Mutating a nanobody against a clostridial SCP2 domain

The target is an SCP2 sterol-binding domain-containing protein from Clostridia: MTYEQVVAKVKAKFADADASSIEGTQAIQINLEGKNVEGIFYIEAKDGKVNVEPYDYHDNWATVTIAPTNLLKILDGKLDPAAAYAADKVVINGSADAVMRILKLAK

The starting binder is a nanobody, numbered sequentially rather than by an antibody scheme: QVQLQESGGGLVQAGGSLRLSCAASGTIFNILFMGWYRQAPGKEREFVATIFSDGSIFYADSVKGRFTISRDNAKNTVYLQMNSLKPEDTAVYYCAVEAYTDSSRRDTRRYWGQGTQVTVSS

Here is the predicted structure of the unmutated complex.
Amino acid sequence: MTYEQVVAKVKAKFADADASSIEGTQAIQINLEGKNVEGIFYIEAKDGKVNVEPYDYHDNWATVTIAPTNLLKILDGKLDPAAAYAADKVVINGSADAVMRILKLAK
Amino acid sequence: QVQLQESGGGLVQAGGSLRLSCAASGTIFNILFMGWYRQAPGKEREFVATIFSDGSIFYADSVKGRFTISRDNAKNTVYLQMNSLKPEDTAVYYCAVEAYTDSSRRDTRRYWGQGTQVTVSS
């Protein structure tokens, strides 16, 4: 699986996400760290919608380092993001709470 | 600025029980979760159990059905009731607390205790 394939799957998971519960603009930076798959993208909750773009984000609430397989399990509902964080399957710098809120918006 | 104090470790025979406690003190702006991790000699630290501020509870598969996590929010104290202990449960048990770093309640940090030894003899 390539970086571009991972980002495309993530975009699909948030395409119809409802971020109306998110106050203001909240974003997390994702750093993919897996064998043969590395790269960055952001997930931004703004104006009731979620935007996923392959760029650095200014003023993100958190930076998340995660293997692509664990990220996709979380977005598929096969791994609870809180459980994954507590079990050290994801490294978070910044707001762990924002990471949980945003990742749970996936459909 | 968050200080954690574990207690309740010790030596116990296989099949026995122990109850661990961990009290959080210092400057605390709200706790996201409290939990327990353990490290056996020569191994990496592993997750045991957590309880989140919303009441969600998660366990490692190796301890499900034998260990119970609980908390007393008024005392900022987390407990781990360990039943049906096995020699494989022998480790240093660490308390962890994830808490907000200031009053803005935006950023969190994980704080660690110094650990308490649990030894399960056959």

The site includes an alanine-rich helical stretch of the target, from Ala82 to Ala87, with Tyr85 among the alanines. Target Ala96 and Asp97 are also helical, while Trp61, Asp80, Asp88 and Ser95 lie in loops. The nanobody meets this surface with its three binding loops, CDR1 to CDR3, and with framework residues Tyr37 and Phe47. All structures and binding effects here are computed predictions, not experimental measurements. Every mutation is in the binder, and each mutant is compared with its parent, the best design so far.

The first mutant changes Phe52 to Tyr in CDR2 and Thr108 to Ser in CDR3. Phe52 packs against target Ala82 and Ala86, and Thr108 hydrogen-bonds to the backbone of target Ala96. The result is a predicted gain, and both mutations enter the parent. Tyr52 keeps the Ala82 packing and adds a hydrogen bond to that residue's backbone, while Ser108 only grazes the target. The new hydroxyl is a plausible cause, since alanine offers polar partners only through its backbone.

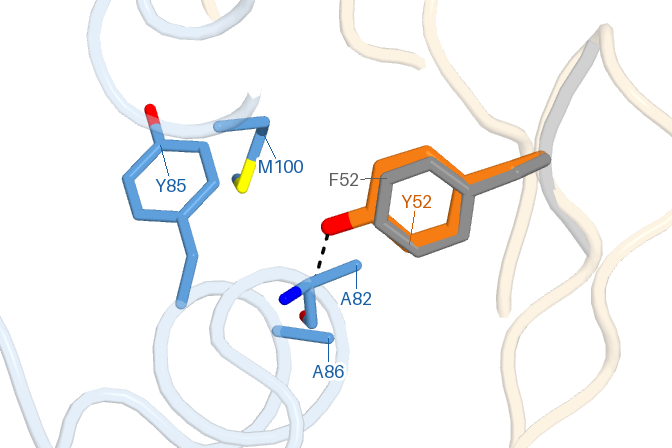
Phe52 to Tyr near target Ala82 and Ala86, with the old side chain gray, the new one orange and target residues blue. Here and below, any dashes link polar atoms that lie close in one sampled model; only those that persist from model to model count as bonds in the text.

Next come Tyr52 to Met, Arg106 to Lys and Arg110 to Ile. Tyr52 holds target Ala82; in CDR3, Arg106 rests on target Trp61 and Arg110 forms a salt bridge with target Asp88. The calculation strongly disfavors this mutant and finds no reliable pose. Methionine lacks the hydroxyl and isoleucine the charge, and either absence could matter.

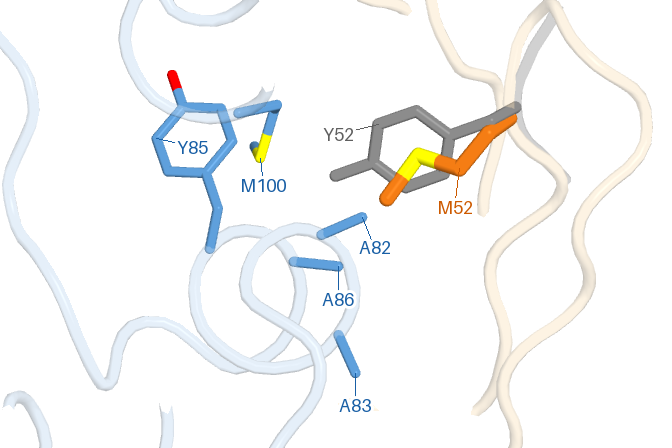
Tyr52 to Met, laid onto the parent's pose, near target Ala82, Tyr85 and Ala86.

Thr50 to Phe, Tyr52 to Val and Glu98 to Trp are tried together. Thr50, in CDR2, touches target Ala86 beside the Tyr52 contact with Ala82, and Glu98, in CDR3, both packs and hydrogen-bonds with target Tyr85. The mutant ranks worse. Phe50 reaches both alanines and Trp98 keeps the Tyr85 contacts, but Val52 hardly meets Ala82 and binder Phe47 loses target Ala87. The added bulk apparently fails to compensate.

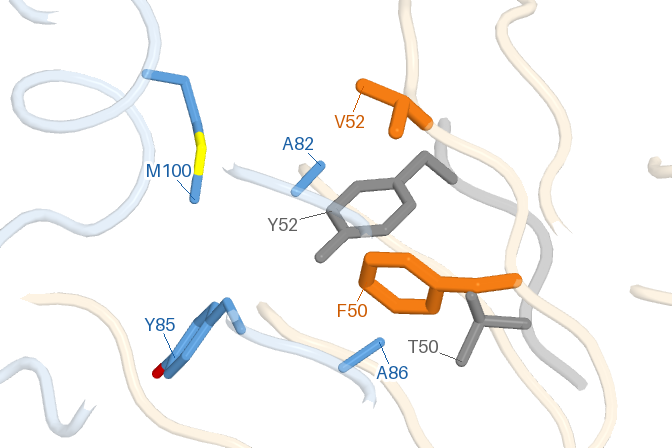
Tyr52 to Val and Thr50 to Phe near target Ala82 and Ala86.

Another mutant pairs Thr50 to Tyr with Arg106 to Ile. Thr50 sits against target Ala86, while Arg106 lies on target Trp61 and makes a backbone-to-backbone hydrogen bond with target Ser95. A large loss is predicted, with no dependable pose. Tyrosine may crowd the helix, or the branched isoleucine may suit CDR3 poorly.

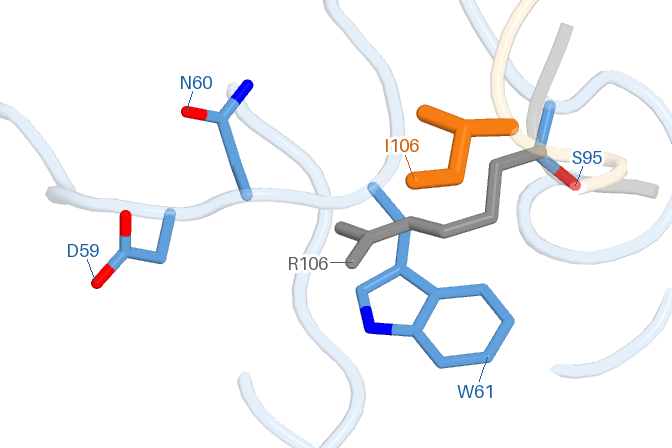
Arg106 to Ile near target Asp59, Trp61 and Ser95.

Within CDR3, Tyr100 to Phe accompanies Arg105 to Ile. Tyr100 hydrogen-bonds to target Asp97, and the backbone of Arg105 to target Ser95. This is predicted to impair binding. Phe100 still leans on Asp97 without the hydrogen bond, and Ile105 only brushes Ser95. An acidic, polar edge probably gains little from purely hydrocarbon side chains.

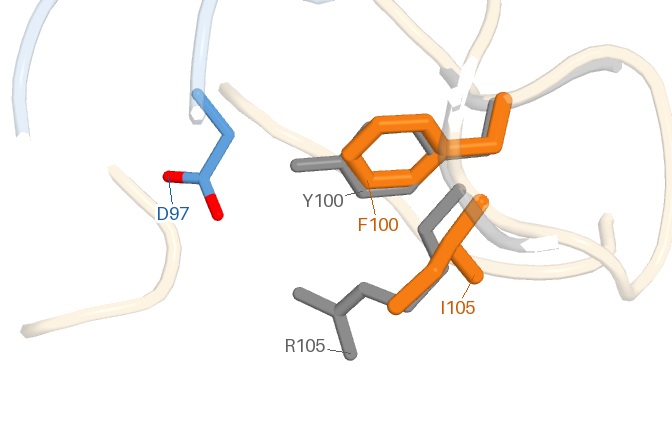
Arg105 to Ile and Tyr100 to Phe, with target Asp97.

Arg106 to Tyr, Ser108 to Arg and Arg110 to Ser rearrange the charges of CDR3. The old residues respectively touch target Trp61 and Ser95, skim Gly94 and Ala96, and pair with Asp88. The mutant ranks far worse and cannot be placed with confidence. Serine cannot keep the salt bridge, and an arginine at 108 may lack room.

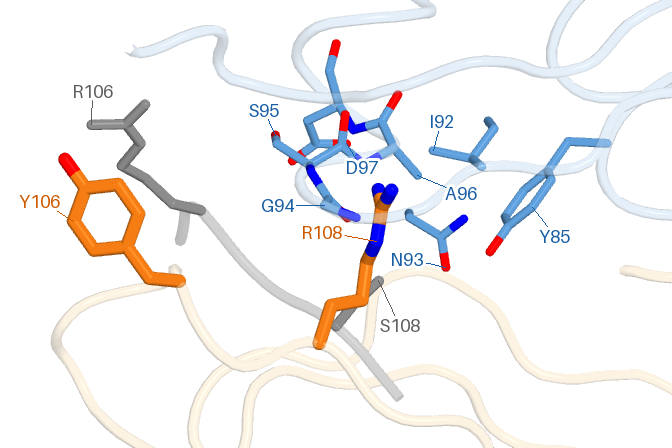
Arg106 to Tyr and Ser108 to Arg, laid onto the parent's pose, near target Gly94, Ser95 and Ala96.

Phe33 to Gly, in CDR1, is combined with Thr50 to Ser. Phe33 packs against target Tyr85, and Thr50 against target Ala86. The calculation predicts a large loss and leaves the pose uncertain. Removing a ring and a methyl group likely strips away nonpolar cover from the helix.

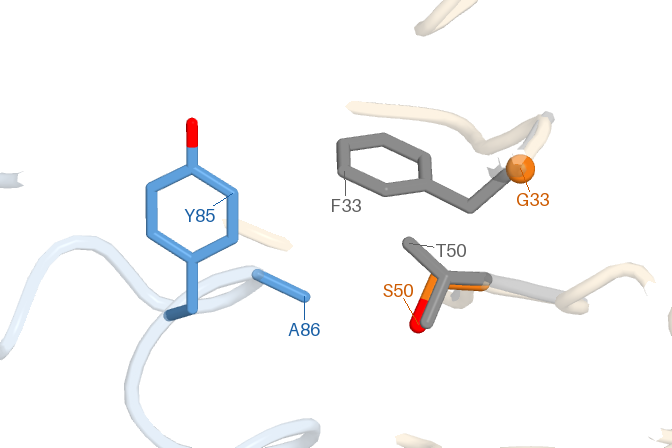
Thr50 to Ser and Phe33 to Gly, laid onto the parent's pose, beside target Tyr85 and Ala86.

The next mutations are Tyr52 to Ser, Glu98 to Met and Ser108 to Gly. Tyr52 and Glu98 hydrogen-bond to target Ala82 and Tyr85, respectively, while Ser108 has only glancing contacts. Binding is predicted to be much impaired, and no trustworthy pose emerges. Serine's hydroxyl probably cannot reach as far as tyrosine's, and methionine is a poor hydrogen-bond partner.

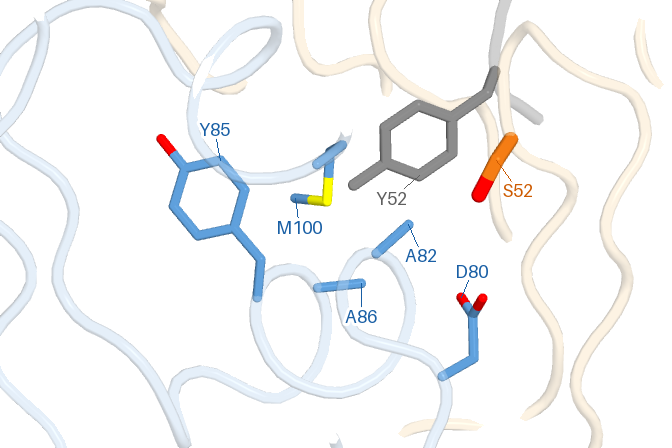
Tyr52 to Ser near target Asp80, Ala82 and Ala86.

Tyr52 to Asn comes with Tyr100 to Arg and Arg105 to Lys. The parent residues hydrogen-bond to target Ala82, Asp97 and Ser95, in that order. The ranking is essentially unchanged, and the parent stays. Asn52 finds a hydrogen bond with target Asp80, Arg100 scarcely reaches Asp97, and Lys105 makes no lasting contact. Binder Phe33 picks up target Ala86 and binder Asp107 settles on target Gly94, so gains may offset losses.

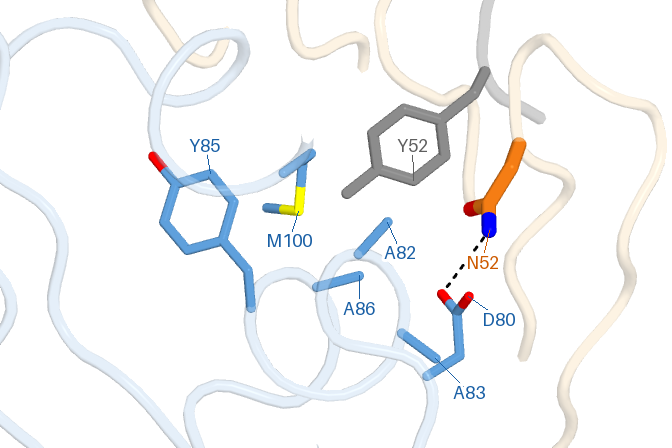
Tyr52 to Asn near target Asp80, Ala82 and Ala83.

Phe29 to Ser in CDR1 joins Ser104 to Gly and Asp107 to Thr in CDR3. Neither Phe29 nor Ser104 touches the target consistently, and Asp107 just grazes target Gly94. A large gain is predicted, and all three mutations pass into the parent.

Ser29 and Gly104 make no lasting contact either, and Thr107 packs on Gly94. The larger change is in their neighbors. Binder Arg105 now forms a salt bridge with target Asp59, hydrogen-bonds to the backbone of Asn60 and lies against Trp61. Binder Arg106 leaves target Trp61 and Ser95 and pairs with Asp97. Glycine's flexibility may let the loop reseat, and removing Asp107 may ease repulsion from an acidic surface, but no mutant separates the three effects.

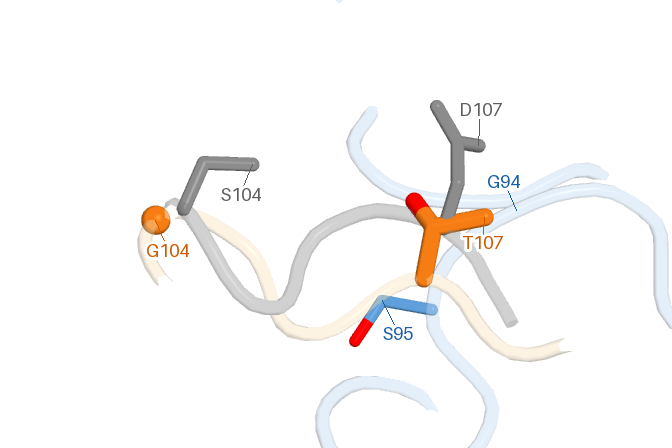
Asp107 to Thr and Ser104 to Gly near target Gly94 and Ser95.

This parent receives Thr50 to Ser, Tyr52 to Leu and Arg106 to Asn, at residues that touch target Ala86, Ala82 and Asp97, respectively. The mutant is strongly disfavored by the calculation. Ser50 nearly loses Ala86, Leu52 packs on Ala82 without a hydrogen bond, and Asn106 cannot keep the salt bridge. All three weakened contacts may contribute.

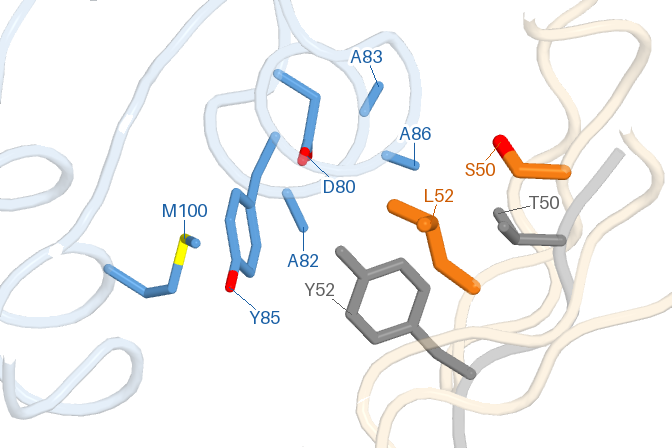
Tyr52 to Leu and Thr50 to Ser near target Ala82 and Ala86.

Tyr52 to Phe, Thr107 to Glu and Ser108 to Thr follow. Tyr52 bonds to the target Ala82 backbone, Thr107 rests on target Gly94, and Ser108 brushes target Tyr85, Gly94 and Ala96. The outcome is a predicted loss. Phe52 packs on Ala82 and Ala86, Glu107 on Gly94 and Ser95, and Thr108 remains marginal. The missing hydroxyl or the returning negative charge could outweigh the extra packing.

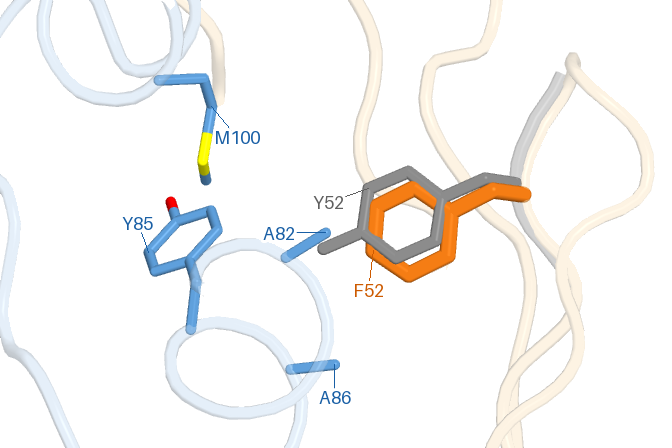
Tyr52 to Phe near target Ala82, Tyr85 and Ala86.

Tyr52 to Phe appears again, with Glu98 to Gln and Ala99 to Ile in CDR3. Tyr52 engages target Ala82 and Glu98 target Tyr85, while Ala99 has no stable contact. This mutant ranks far worse. Phe52 again lacks the hydrogen bond, Gln98 keeps its bond to Tyr85 but not its packing, and Ile99 stays off the target. These modest changes do not explain so large a drop.

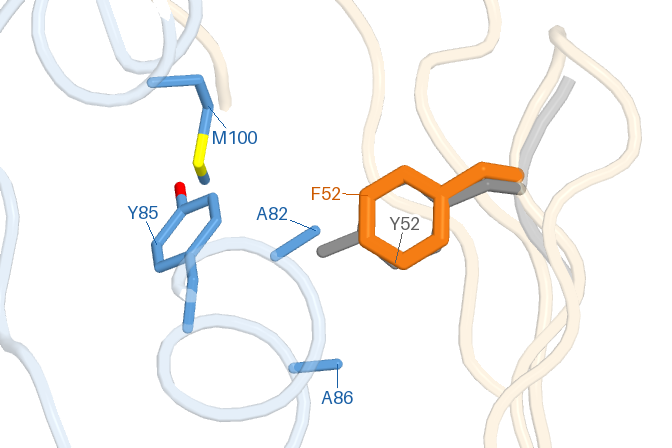
Tyr52 to Phe, with target Ala82, Ala86 and Met100.

Leu32 to Ile in CDR1 is paired with Ser108 to Phe. Both old residues lightly touch target Tyr85 and Ala96. The calculation strongly disfavors the pair and settles on no convincing pose. A light contact need not mean spare room: the ring at 108 may clash, though branching at 32 could also disturb CDR1.

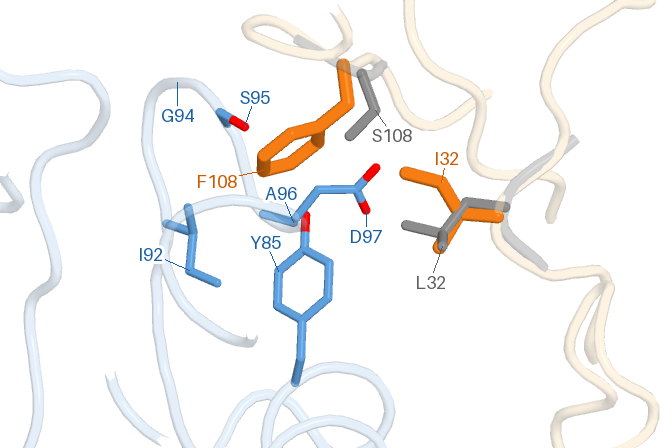
Ser108 to Phe and Leu32 to Ile, laid onto the parent's pose, near target Tyr85, Gly94 and Ala96.

Glu98 to Tyr is tested with Arg105 to Ala. Glu98 holds target Tyr85, and Arg105 spans target Asp59, Asn60, Trp61 and Ser95. The predicted loss is large, and the pose is unresolved. Alanine cannot supply arginine's charge or reach, which is a likely cause, although Tyr98 may share the blame.

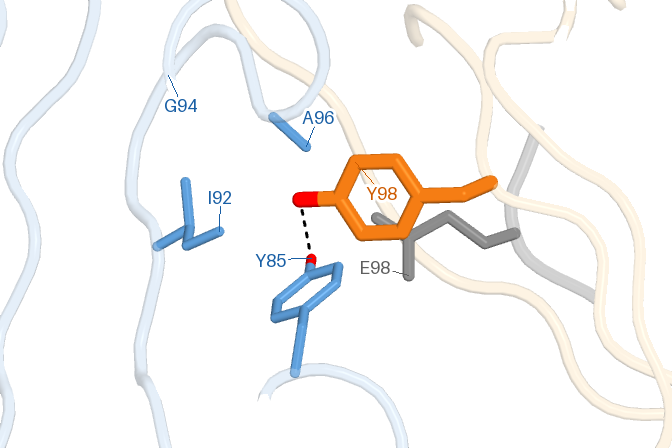
Glu98 to Tyr near target Tyr85, Gly94 and Ala96.

Phe58 to Asn in CDR2 comes with Glu98 to Arg. Phe58 covers target Asp80, Ala82 and Ala83, and Glu98 meets target Tyr85. The pair is predicted to impair binding severely. Arg98 preserves the Tyr85 contacts, but Asn58 touches only Ala83, and binder Arg105 leaves target Asp59, Asn60 and Trp61 for Asp97. Both the lost ring and the shifted loop may be costly.

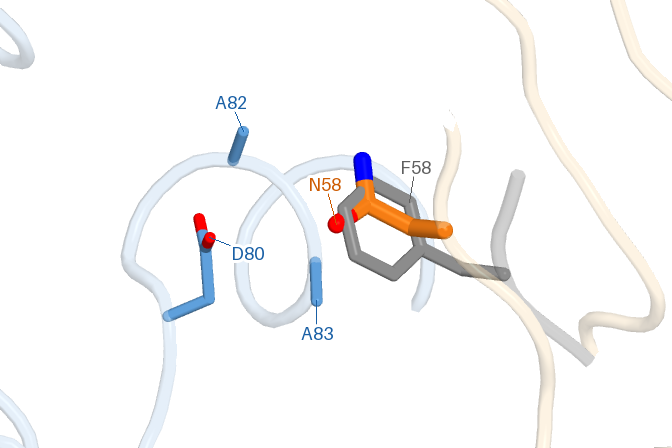
Phe58 to Asn near target Asp80, Ala82 and Ala83.

Tyr52 to Phe and Phe58 to Tyr move a hydroxyl between two CDR2 rings, both of which touch target Ala82. The swap ranks far worse. Tyr58 hydrogen-bonds to target Asp80 but lets go of Ala82, and Phe52 packs without its backbone bond. The hydroxyl's position seems to matter, perhaps because an exposed aspartate is already well served by water.

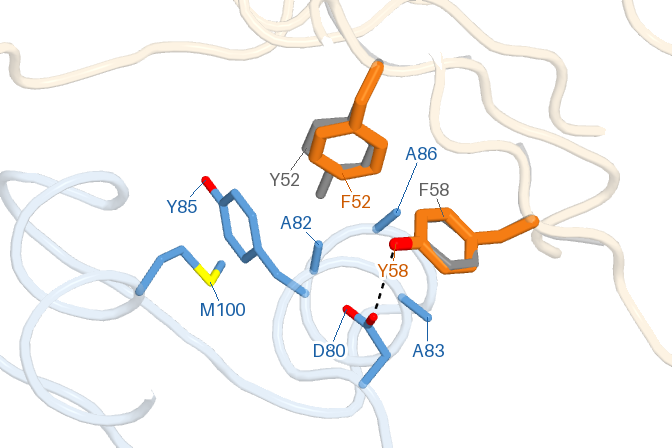
Phe58 to Tyr and Tyr52 to Phe near target Asp80, Ala82 and Ala83.

Leu32 to Phe, Phe33 to Ser and Phe58 to Pro redistribute the aromatic rings. Leu32 skims target Tyr85, Phe33 packs against it, and Phe58 covers target Asp80, Ala82 and Ala83. A large predicted loss follows. Phe32 packs on Tyr85 and Ala96, but Ser33 loses contact, Pro58 keeps only Ala83, and binder Thr50 slips off target Ala86. The new ring apparently cannot replace the old ones.

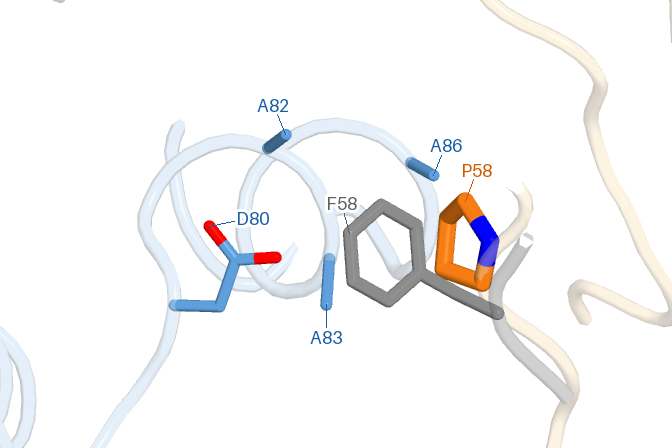
Phe58 to Pro near target Asp80, Ala82 and Ala83.

Phe33 to Leu and Glu98 to Asp shrink two side chains that touch target Tyr85. The mutant is disfavored by the calculation. Both retain their Tyr85 contacts, yet binder Arg105 loses target Asp59, Asn60 and Trp61, and binder Arg106 takes over Asp59. Smaller residues here may shift how CDR3 sits.

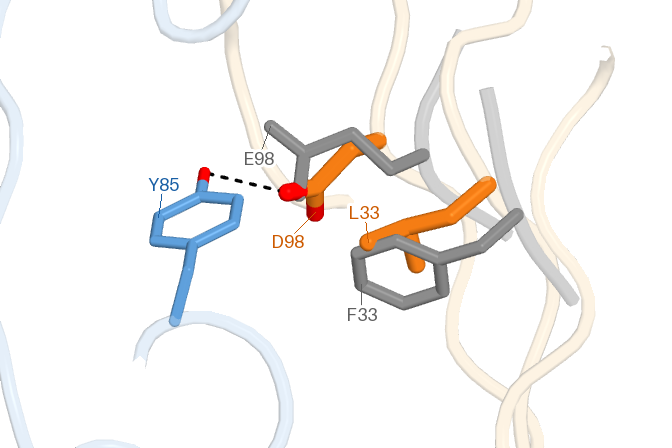
Glu98 to Asp and Phe33 to Leu beside target Tyr85.

The best design carries Phe29 to Ser, Phe52 to Tyr, Ser104 to Gly, Asp107 to Thr and Thr108 to Ser. It ranks far better than the start, and its interface is modelled with confidence.

Its sequence is: QVQLQESGGGLVQAGGSLRLSCAASGTISNILFMGWYRQAPGKEREFVATIYSDGSIFYADSVKGRFTISRDNAKNTVYLQMNSLKPEDTAVYYCAVEAYTDSGRRTSRRYWGQGTQVTVSS

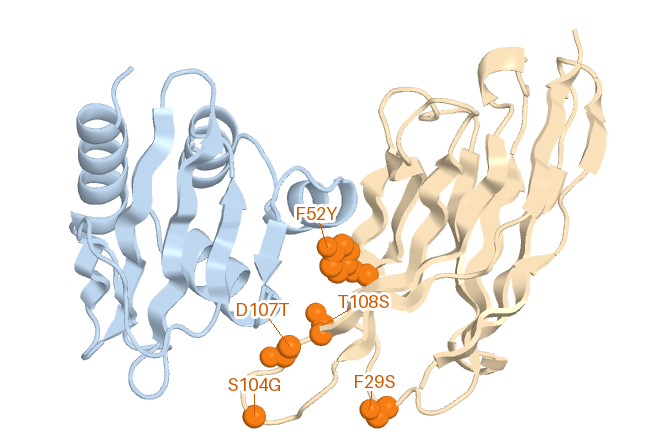
The final complex, with the target pale blue, the binder pale orange and side chains that differ from the start as orange spheres.

The predictions favor close, largely aromatic cover over the target's alanine-rich helix. Binder Phe58 covers target Asp80, Ala82 and Ala83, Thr50 meets Ala86, and Phe47 lies on Ala86 and Ala87. Tyr52 and Tyr37 add hydrogen bonds to the backbones of target Ala82 and Ala86, though Tyr37 and Phe47 are never varied. Target Tyr85 is best met by the ring of binder Phe33 and the carboxylate of Glu98.

Around that patch, the calculation favors positive charges and hydrogen-bond donors facing the target's aspartates: binder Arg105 at Asp59 and Trp61, Arg106 and Tyr100 at Asp97, and Arg110 at Asp88. The favored loop also has glycine at 104, a neutral threonine at 107 and a small serine at 108.

The predictions argue against shrinking binder Phe33 or Phe58, resizing Thr50, replacing Glu98, leaving position 52 without a hydrogen bond, putting bulk at 108, or trading the CDR3 arginines for uncharged residues. Because every mutant combines mutations, these preferences are inferences from groups of changes.